# An antibody Fv against the ribonuclease VapC

The surface covered by this antibody Fv lay on the ribonuclease VapC from Actinomycetes, across several helices, the loops beside them and both ends of the chain. Every structure here was computed, and every change in binding came from a model judging predicted interfaces, with nothing measured.

The target sequence: MRLVLDASVLIAWLDPEDAHHEQVLHALNGAAREEWAISSLTLAEVMTRAAADEERFAALGEAIADLELVVLPVDDGDAESLARLRSVSGLRMPDCCVLLTASAHGGRILSTDAQLVRRAGDLGLDARLP

The starting Fv: VH: QVQLQQSGPELVRPGASVKMSCKASGYTFNNGAIHWVKQRPGQALEWIGMILTVLGKATLNQKFRGKATLNVDKSSNTAYMQLSSLTSEDSAVYYCARKESYIRYWGQGTTLTVSS VL: DIQMTQSPASLSASVGETVTITCRASENVYNGLTWYQQKQGKSPQLLVYNADNLAEGVPSRFSGSGSGTQFSLKINSLQPEDFGGYFCQHFLSNLLTFGGGTKLEVK

Predicted complex (target, then binder):
Amino acid sequence: MRLVLDASVLIAWLDPEDAHHEQVLHALNGAAREEWAISSLTLAEVMTRAAADEERFAALGEAIADLELVVLPVDDGDAESLARLRSVSGLRMPDCCVLLTASAHGGRILSTDAQLVRRAGDLGLDARLP
Amino acid sequence: QVQLQQSGPELVRPGASVKMSCKASGYTFNNGAIHWVKQRPGQALEWIGMILTVLGKATLNQKFRGKATLNVDKSSNTAYMQLSSLTSEDSAVYYCARKESYIRYWGQGTTLTVSS
Amino acid sequence: DIQMTQSPASLSASVGETVTITCRASENVYNGLTWYQQKQGKSPQLLVYNADNLAEGVPSRFSGSGSGTQFSLKINSLQPEDFGGYFCQHFLSNLLTFGGGTKLEVK
Repeated sequence: MRLVLDASVLIAWLDPEDAHHEQVLHALNGAAREEWAISSLTLAEVMTRAAADEERFAALGEAIADLELVVLPVDDGDAESLARLRSVSGLRMPDCCVLLTASAHGGRILSTDAQLVRRAGDLGLDARLP
Repeated sequence: QVQLQQSGPELVRPGASVKMSCKASGYTFNNGAIHWVKQRPGQALEWIGMILTVLGKATLNQKFRGKATLNVDKSSNTAYMQLSSLTSEDSAVYYCARKESYIRYWGQGTTLTVSS
Repeated sequence: DIQMTQSPASLSASVGETVTITCRASENVYNGLTWYQQKQGKSPQLLVYNADNLAEGVPSRFSGSGSGTQFSLKINSLQPEDFGGYFCQHFLSNLLTFGGGTKLEVK
């Protein structure tokens, strides 16, 4: 099965000081045998945290690479789908890429963002809090 | 008031195809997914697949790949299911159901009889 | 694929009795289990969603419990209108599966 992560889950997993770290750690350990996937925009969103420091940027990139996440691209064929998802859900574009990843490639969404989880459910997708 | 109105009963011969409809009213059609479910007489419900109405993207049960095709027509607020290469095993009641976080609404069912 | 094992397949009980129907998933489905009632010749009706949340308009004698792989539907003090079919269902990763069903008959 596939688990689609948003930026909130990946940040919380990588940062022991994150308020959701323990919840996310527990949820991801329970899903260790599932395929973990993210949008390429989710990856960019996470890496923004270290963009001003090249050493941190490289270290974060290695830590993410060690997770062996499936990174799924957003291309020109996705433009209409993203526009429709944003119009109906009212979510920001990075969240719409999470919705797109789950709808186009299958899987359940894991997020600490209750609004994203609620809106994904409104669209008929499977989304859970940790 | 949310309603899902399904098309009427169908009597068809083996080898034919059939297209059923599920017309939605009383809600915003772009929300949720339309699920399709098969039930043979006296048997359990069997999930065929779903279609996300916002995108027109379908997910099928692997058992029904090549058998079922799902579509939506947003202008008429109608979901469609086509079944191909019909056999007597396809004789069943077929339901549509709307799911947001969970399924609240079911159509009344369409009876398909495949008879030589 | 996730297998759903619903038991018993058939159950006889009298009005006023309390019954329990169980559903077991082959894999963790978290709290993503739903219960339906289906009367003969009718479409299913929602009873319980997310394992233990009673749907609007469903009598409080119905209750759901469980998480992970083990789930139960309990009907306290059966009424004549409670006889019929019952199904569990999961939704996980955009896939749905139904249990085999339980036929609840008057003794």

Numbering ran sequentially along each chain, with no antibody scheme, and binder residues are marked VH or VL. At the outset, VH faced the target's helices around R84 and D122, while VL reached M1, E34, R108, D126 and R128.

## The CDR1 and CDR3 loops of both chains

The first mutant was VH N31D/VL G32S. VH N31 had only grazed target V88 and D122, and VL G32 target R128. With these substitutions, the complex was predicted to form about as readily, and the starting design stayed. The aspartate remained peripheral, and the serine's new hydrogen bond to R128 brought the pair no evident gain.

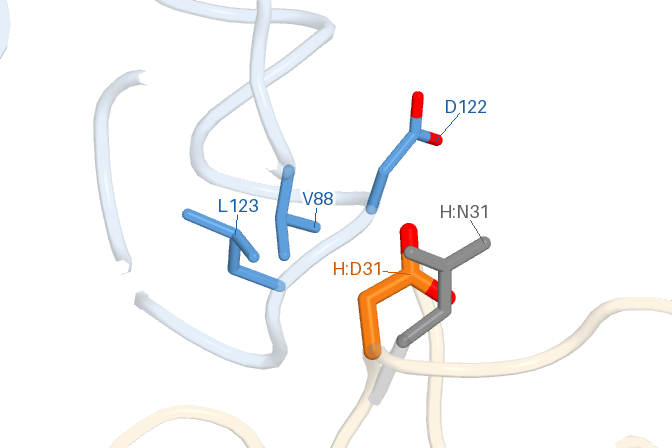
VH N31D near target V88, D122 and L123, with the old side chain gray, the new one orange and target residues blue. Dashes in these pictures mark polar contacts in a single prediction; the text follows the consensus of the predictions, so the two can differ.

VL S93F replaced a serine that rested against target G107 and made a backbone hydrogen bond with D126. The model flagged a large affinity loss. It could not place this mutant reliably, so no new contacts could be read; perhaps a bulky, wholly nonpolar ring suited these polar surroundings poorly.

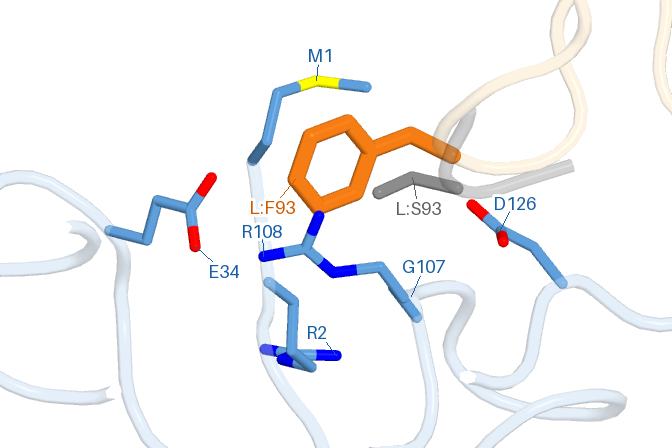
VL S93F with target M1, R2, E34, G107, R108 and D126.

In VH S101I/VL L92D, the serine had shared a backbone hydrogen bond with target G121, and the leucine had touched target M1. Predicted affinity was lower than for the best design so far. The isoleucine leaned on G121 without that bond. The aspartate formed a salt bridge with target R108 but approached target D126, and VL F91 lost its backbone bond to R128. Repulsion and lost bonds may have outweighed the bridge.

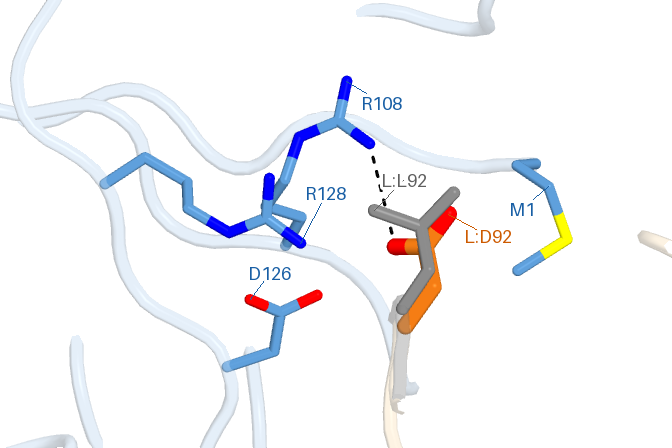
VL L92D with target M1, R108, D126 and R128.

VH G32D/VL F91G altered a glycine bonded backbone to backbone with target D122, and a phenylalanine that lay against D126 and bonded through backbone to R128. The pair made the Fv bind far worse in the model, with no trustworthy arrangement. Either an acid beside D122 or the missing ring could have been responsible.

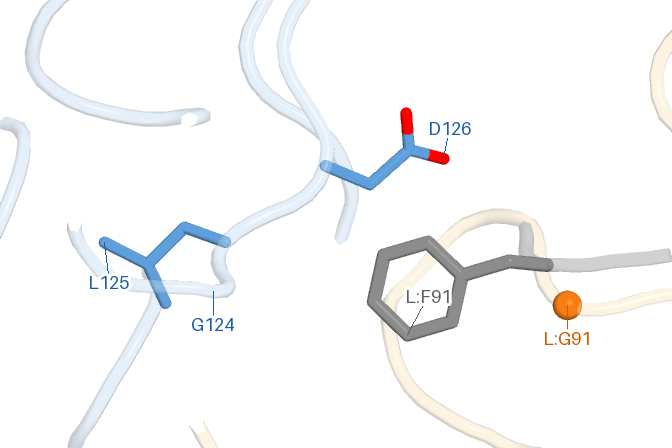
VL F91G with target G124, L125 and D126.

VH A33L enlarged an alanine that brushed target L123 and G124. Introducing it sharply lowered predicted affinity. No dependable complex emerged, possibly because leucine needed more room than this spot offered.

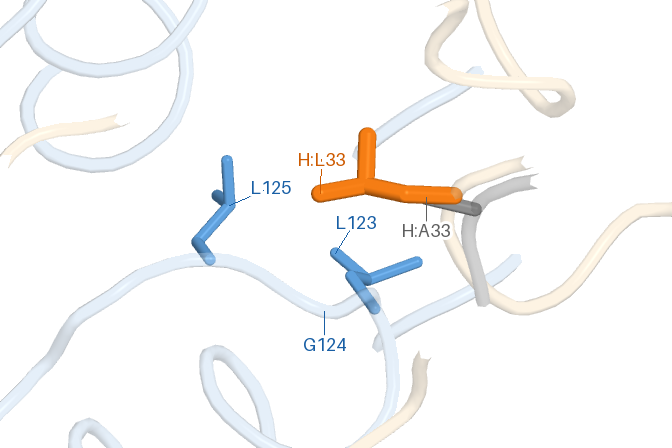
VH A33L with target L123, G124 and L125.

Next came VH K99F/VL S93Y. The lysine had skimmed target G124, and the serine had contacted G107 and D126. Predicted binding was enhanced, and this became the best design so far. VH F99 settled against G124. VL Y93 kept the backbone bond to D126, spread across target M1, R2, E34, G107 and R108, and hydrogen-bonded to E34. That hydroxyl bond might explain why tyrosine fared differently from phenylalanine, although the accompanying VH substitution prevented assigning credit.

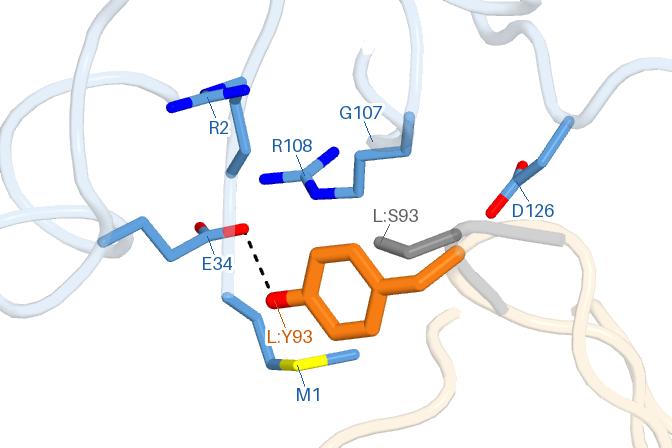
VL S93Y with target M1, R2, E34, G107, R108 and D126.

VL Y93V exchanged that tyrosine, with its broad contact and E34 bond, for valine. The complex was expected to form far less readily. The model found no convincing placement. Like phenylalanine, valine lacked the hydroxyl that serine and tyrosine shared, and it also lacked tyrosine's reach.

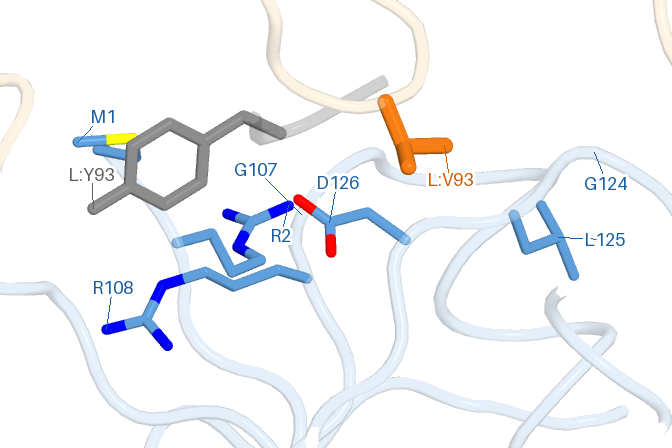
VL Y93V with target M1, R2, G107, R108 and D126.

## Around the target's loops and adjoining helices

VL G32P/N94R changed the glycine near target R128 and an asparagine bonded to the backbone of target G107 and D126. The pair was flagged for a predicted affinity loss. Proline stayed marginal, while arginine turned to target S103 and bonded to its backbone. Despite some new contacts elsewhere, VL Y30 lost its bond to R108 and VL F91 its bond to R128, suggesting a disturbed network.

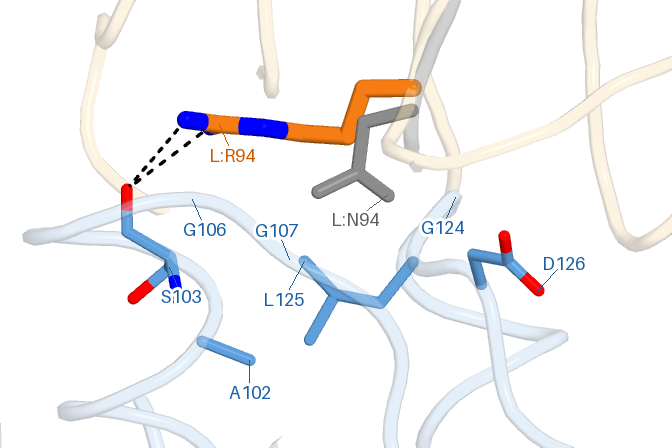
VL N94R with target A102, S103, G107 and D126.

In VH G32S/K57S, the glycine had held the backbone bond to target D122, and the lysine had lightly touched S103 and A104. Computed affinity fell below that of the best design so far. VH S32 only skirted D122 and L123, and VH S57 made no lasting contact. The lost bond, together with looser packing at target G121 and R128, may have contributed.

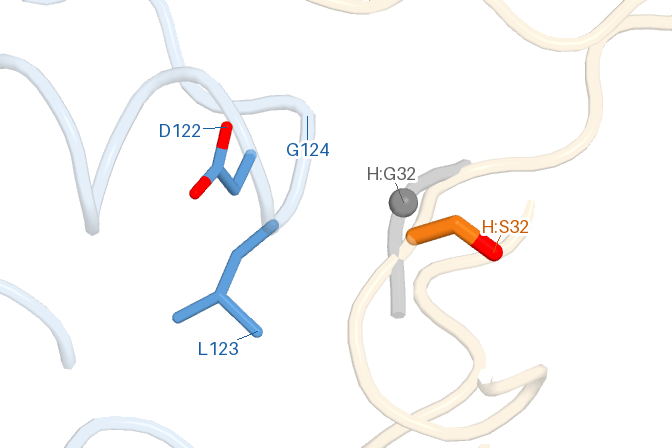
VH G32S with target D122, L123 and G124.

VL L92I swapped a leucine that by then only grazed target R108, D126 and R128. This made the Fv bind better in the model, and it was carried forward. Isoleucine nestled against R108, its branch near the backbone perhaps fitting the arginine's aliphatic stem more snugly.

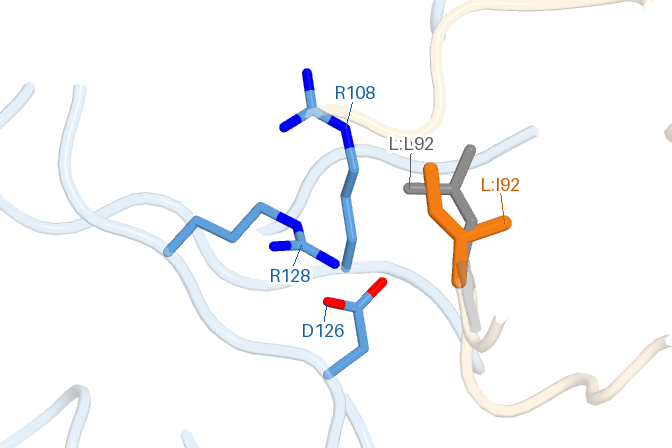
VL L92I with target R108, D126 and R128.

VH F29W enlarged a residue with no consistent target contact. Introducing it lowered predicted affinity. Tryptophan made no consistent contact either, so the interface offered no explanation.

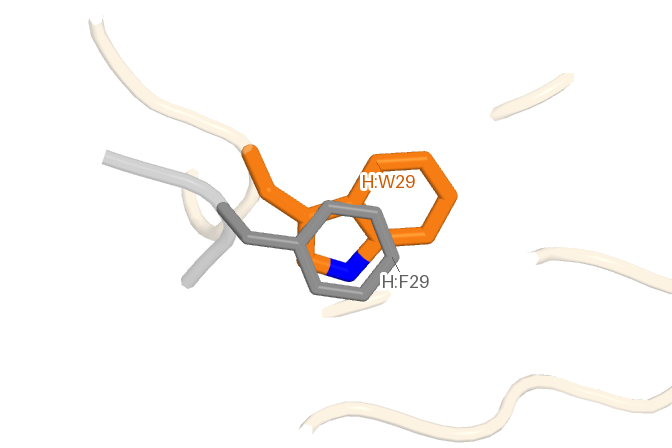
VH F29W, with no target residue close enough to be drawn.

VL Y30V replaced a tyrosine that lay against target R108 and R128 and hydrogen-bonded to R108. Modelled binding was diminished. Valine reached only R128, where a backbone bond from VL V29 appeared and a bond from VL N31 vanished. Losing the ring and hydroxyl at R108 was the likely cost.

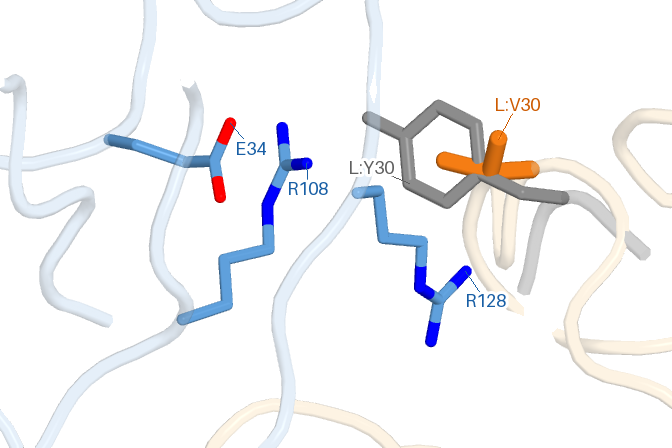
VL Y30V with target E34, R108 and R128.

## The target's C-terminal stretch

In VH I34F/VL G32S, the isoleucine had no regular target contact, and the glycine sat at the fringe of target R128. The complex was predicted to form more readily, making this the best design so far. Neither new residue gained a firm contact. VH N31 closed onto target V88, while the backbone bonds from VH G32 to D122 and VL F91 to R128 disappeared. These contacts did not explain the gain, though the phenylalanine may have shifted its loop.

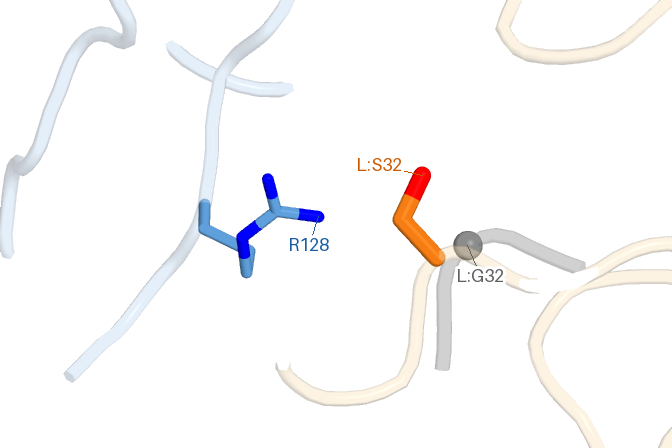
VL G32S with target R128.

VL S32N/I92L altered the serine beside target R128 and the isoleucine against R108. The model flagged a loss of affinity. Asparagine brushed D126 and R128, leucine still reached R108, and VL N94 lost a bond to the backbone of target A102. The result fitted the earlier preference for isoleucine, although the asparagine could also have mattered.

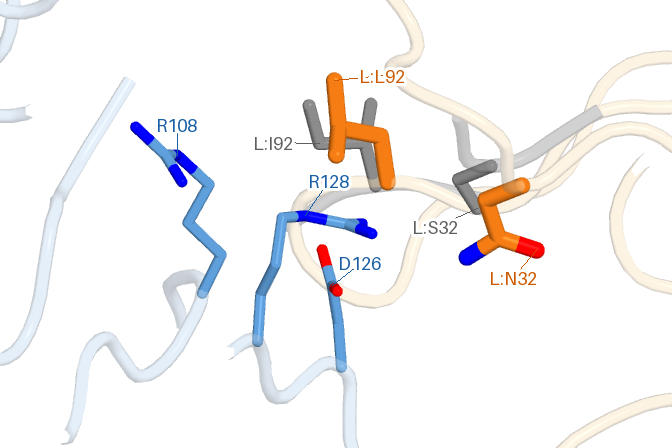
VL I92L and S32N with target R108, D126 and R128.

VH F29R/F99Y changed two phenylalanines, the first now resting on target D122 and the second on G124. Predicted affinity was lower than for the best design so far. Tyrosine retained the G124 contact, but arginine gave up the D122 packing and lay near target R119. Repulsion between the arginines was a plausible cause.

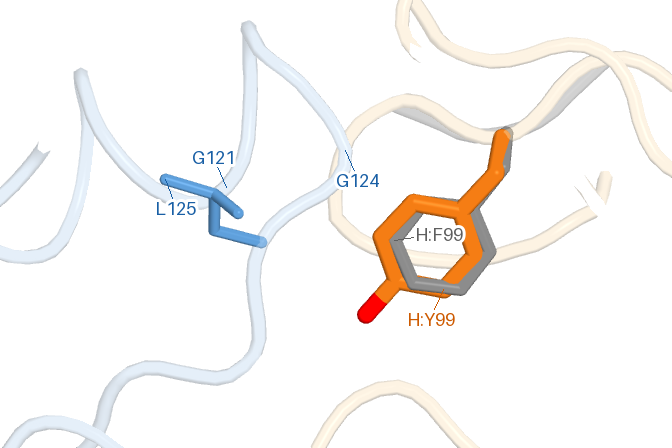
VH F99Y with target G121, G124 and L125.

In VH E100S/VL S32E, the glutamate had skimmed target G121 and D122, and the serine R128. The pair made the Fv bind far worse in the model. VH S100 only grazed G121. VL E32 formed a salt bridge with R128 but sat near target D126, while VH F99 came off G124 and VL Y30 off R128. Again, an acid's bridge apparently failed to offset a nearby like charge and lost contacts.

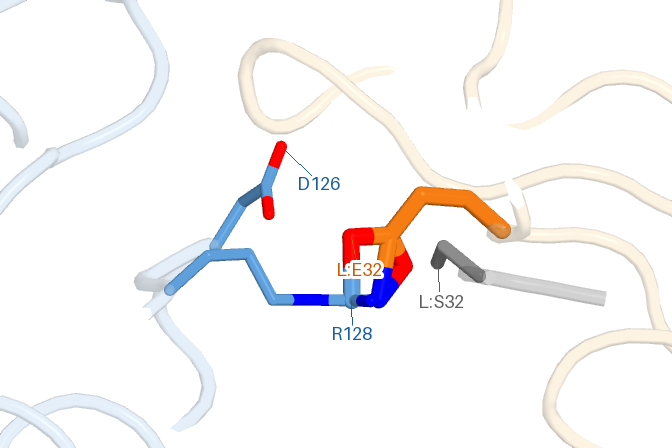
VL S32E with target D126 and R128.

## The whole interface

The best design overall carried VH I34F/K99F and VL G32S/L92I/S93Y. It was predicted to bind far better than the start, with a confidently modelled interface.

Its sequence: VH: QVQLQQSGPELVRPGASVKMSCKASGYTFNNGAFHWVKQRPGQALEWIGMILTVLGKATLNQKFRGKATLNVDKSSNTAYMQLSSLTSEDSAVYYCARFESYIRYWGQGTTLTVSS VL: DIQMTQSPASLSASVGETVTITCRASENVYNSLTWYQQKQGKSPQLLVYNADNLAEGVPSRFSGSGSGTQFSLKINSLQPEDFGGYFCQHFIYNLLTFGGGTKLEVK

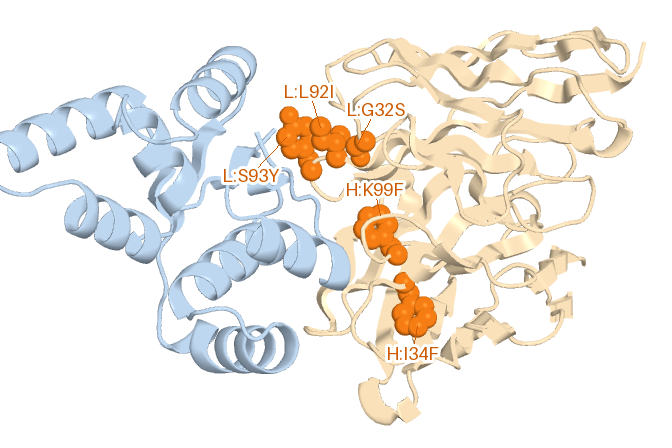
The whole final complex, with the target pale blue, the binder pale orange and side chains differing from the start as orange spheres.

The predictions favored broad packing supported by uncharged hydrogen bonds. In VL, that meant tyrosine at 93 spanning the target's N-terminus and bonding to E34, with tyrosine at 30 and isoleucine at 92 against R108. VL F91 covered target L125 and D126, and VL N94 bonded to target backbone, though neither was varied alone.

In VH, the favored design set F99 against target G124, F29 against D122 and S101 against G121. The untested aliphatic residues VH L52, V54 and L55 covered a patch including target L85, V88, L123 and L125. VH F34 and VL S32 earned their place only as a pair.

The predictions disfavored leucine at VH 33, tryptophan or arginine at VH 29, valine at VL 30, and phenylalanine or valine at VL 93. Acids at VL 32 or 92 appeared only in double mutants, but both lost ground despite salt bridges, suggesting that target R108 and R128, with D126 so close, were better met by neutral side chains.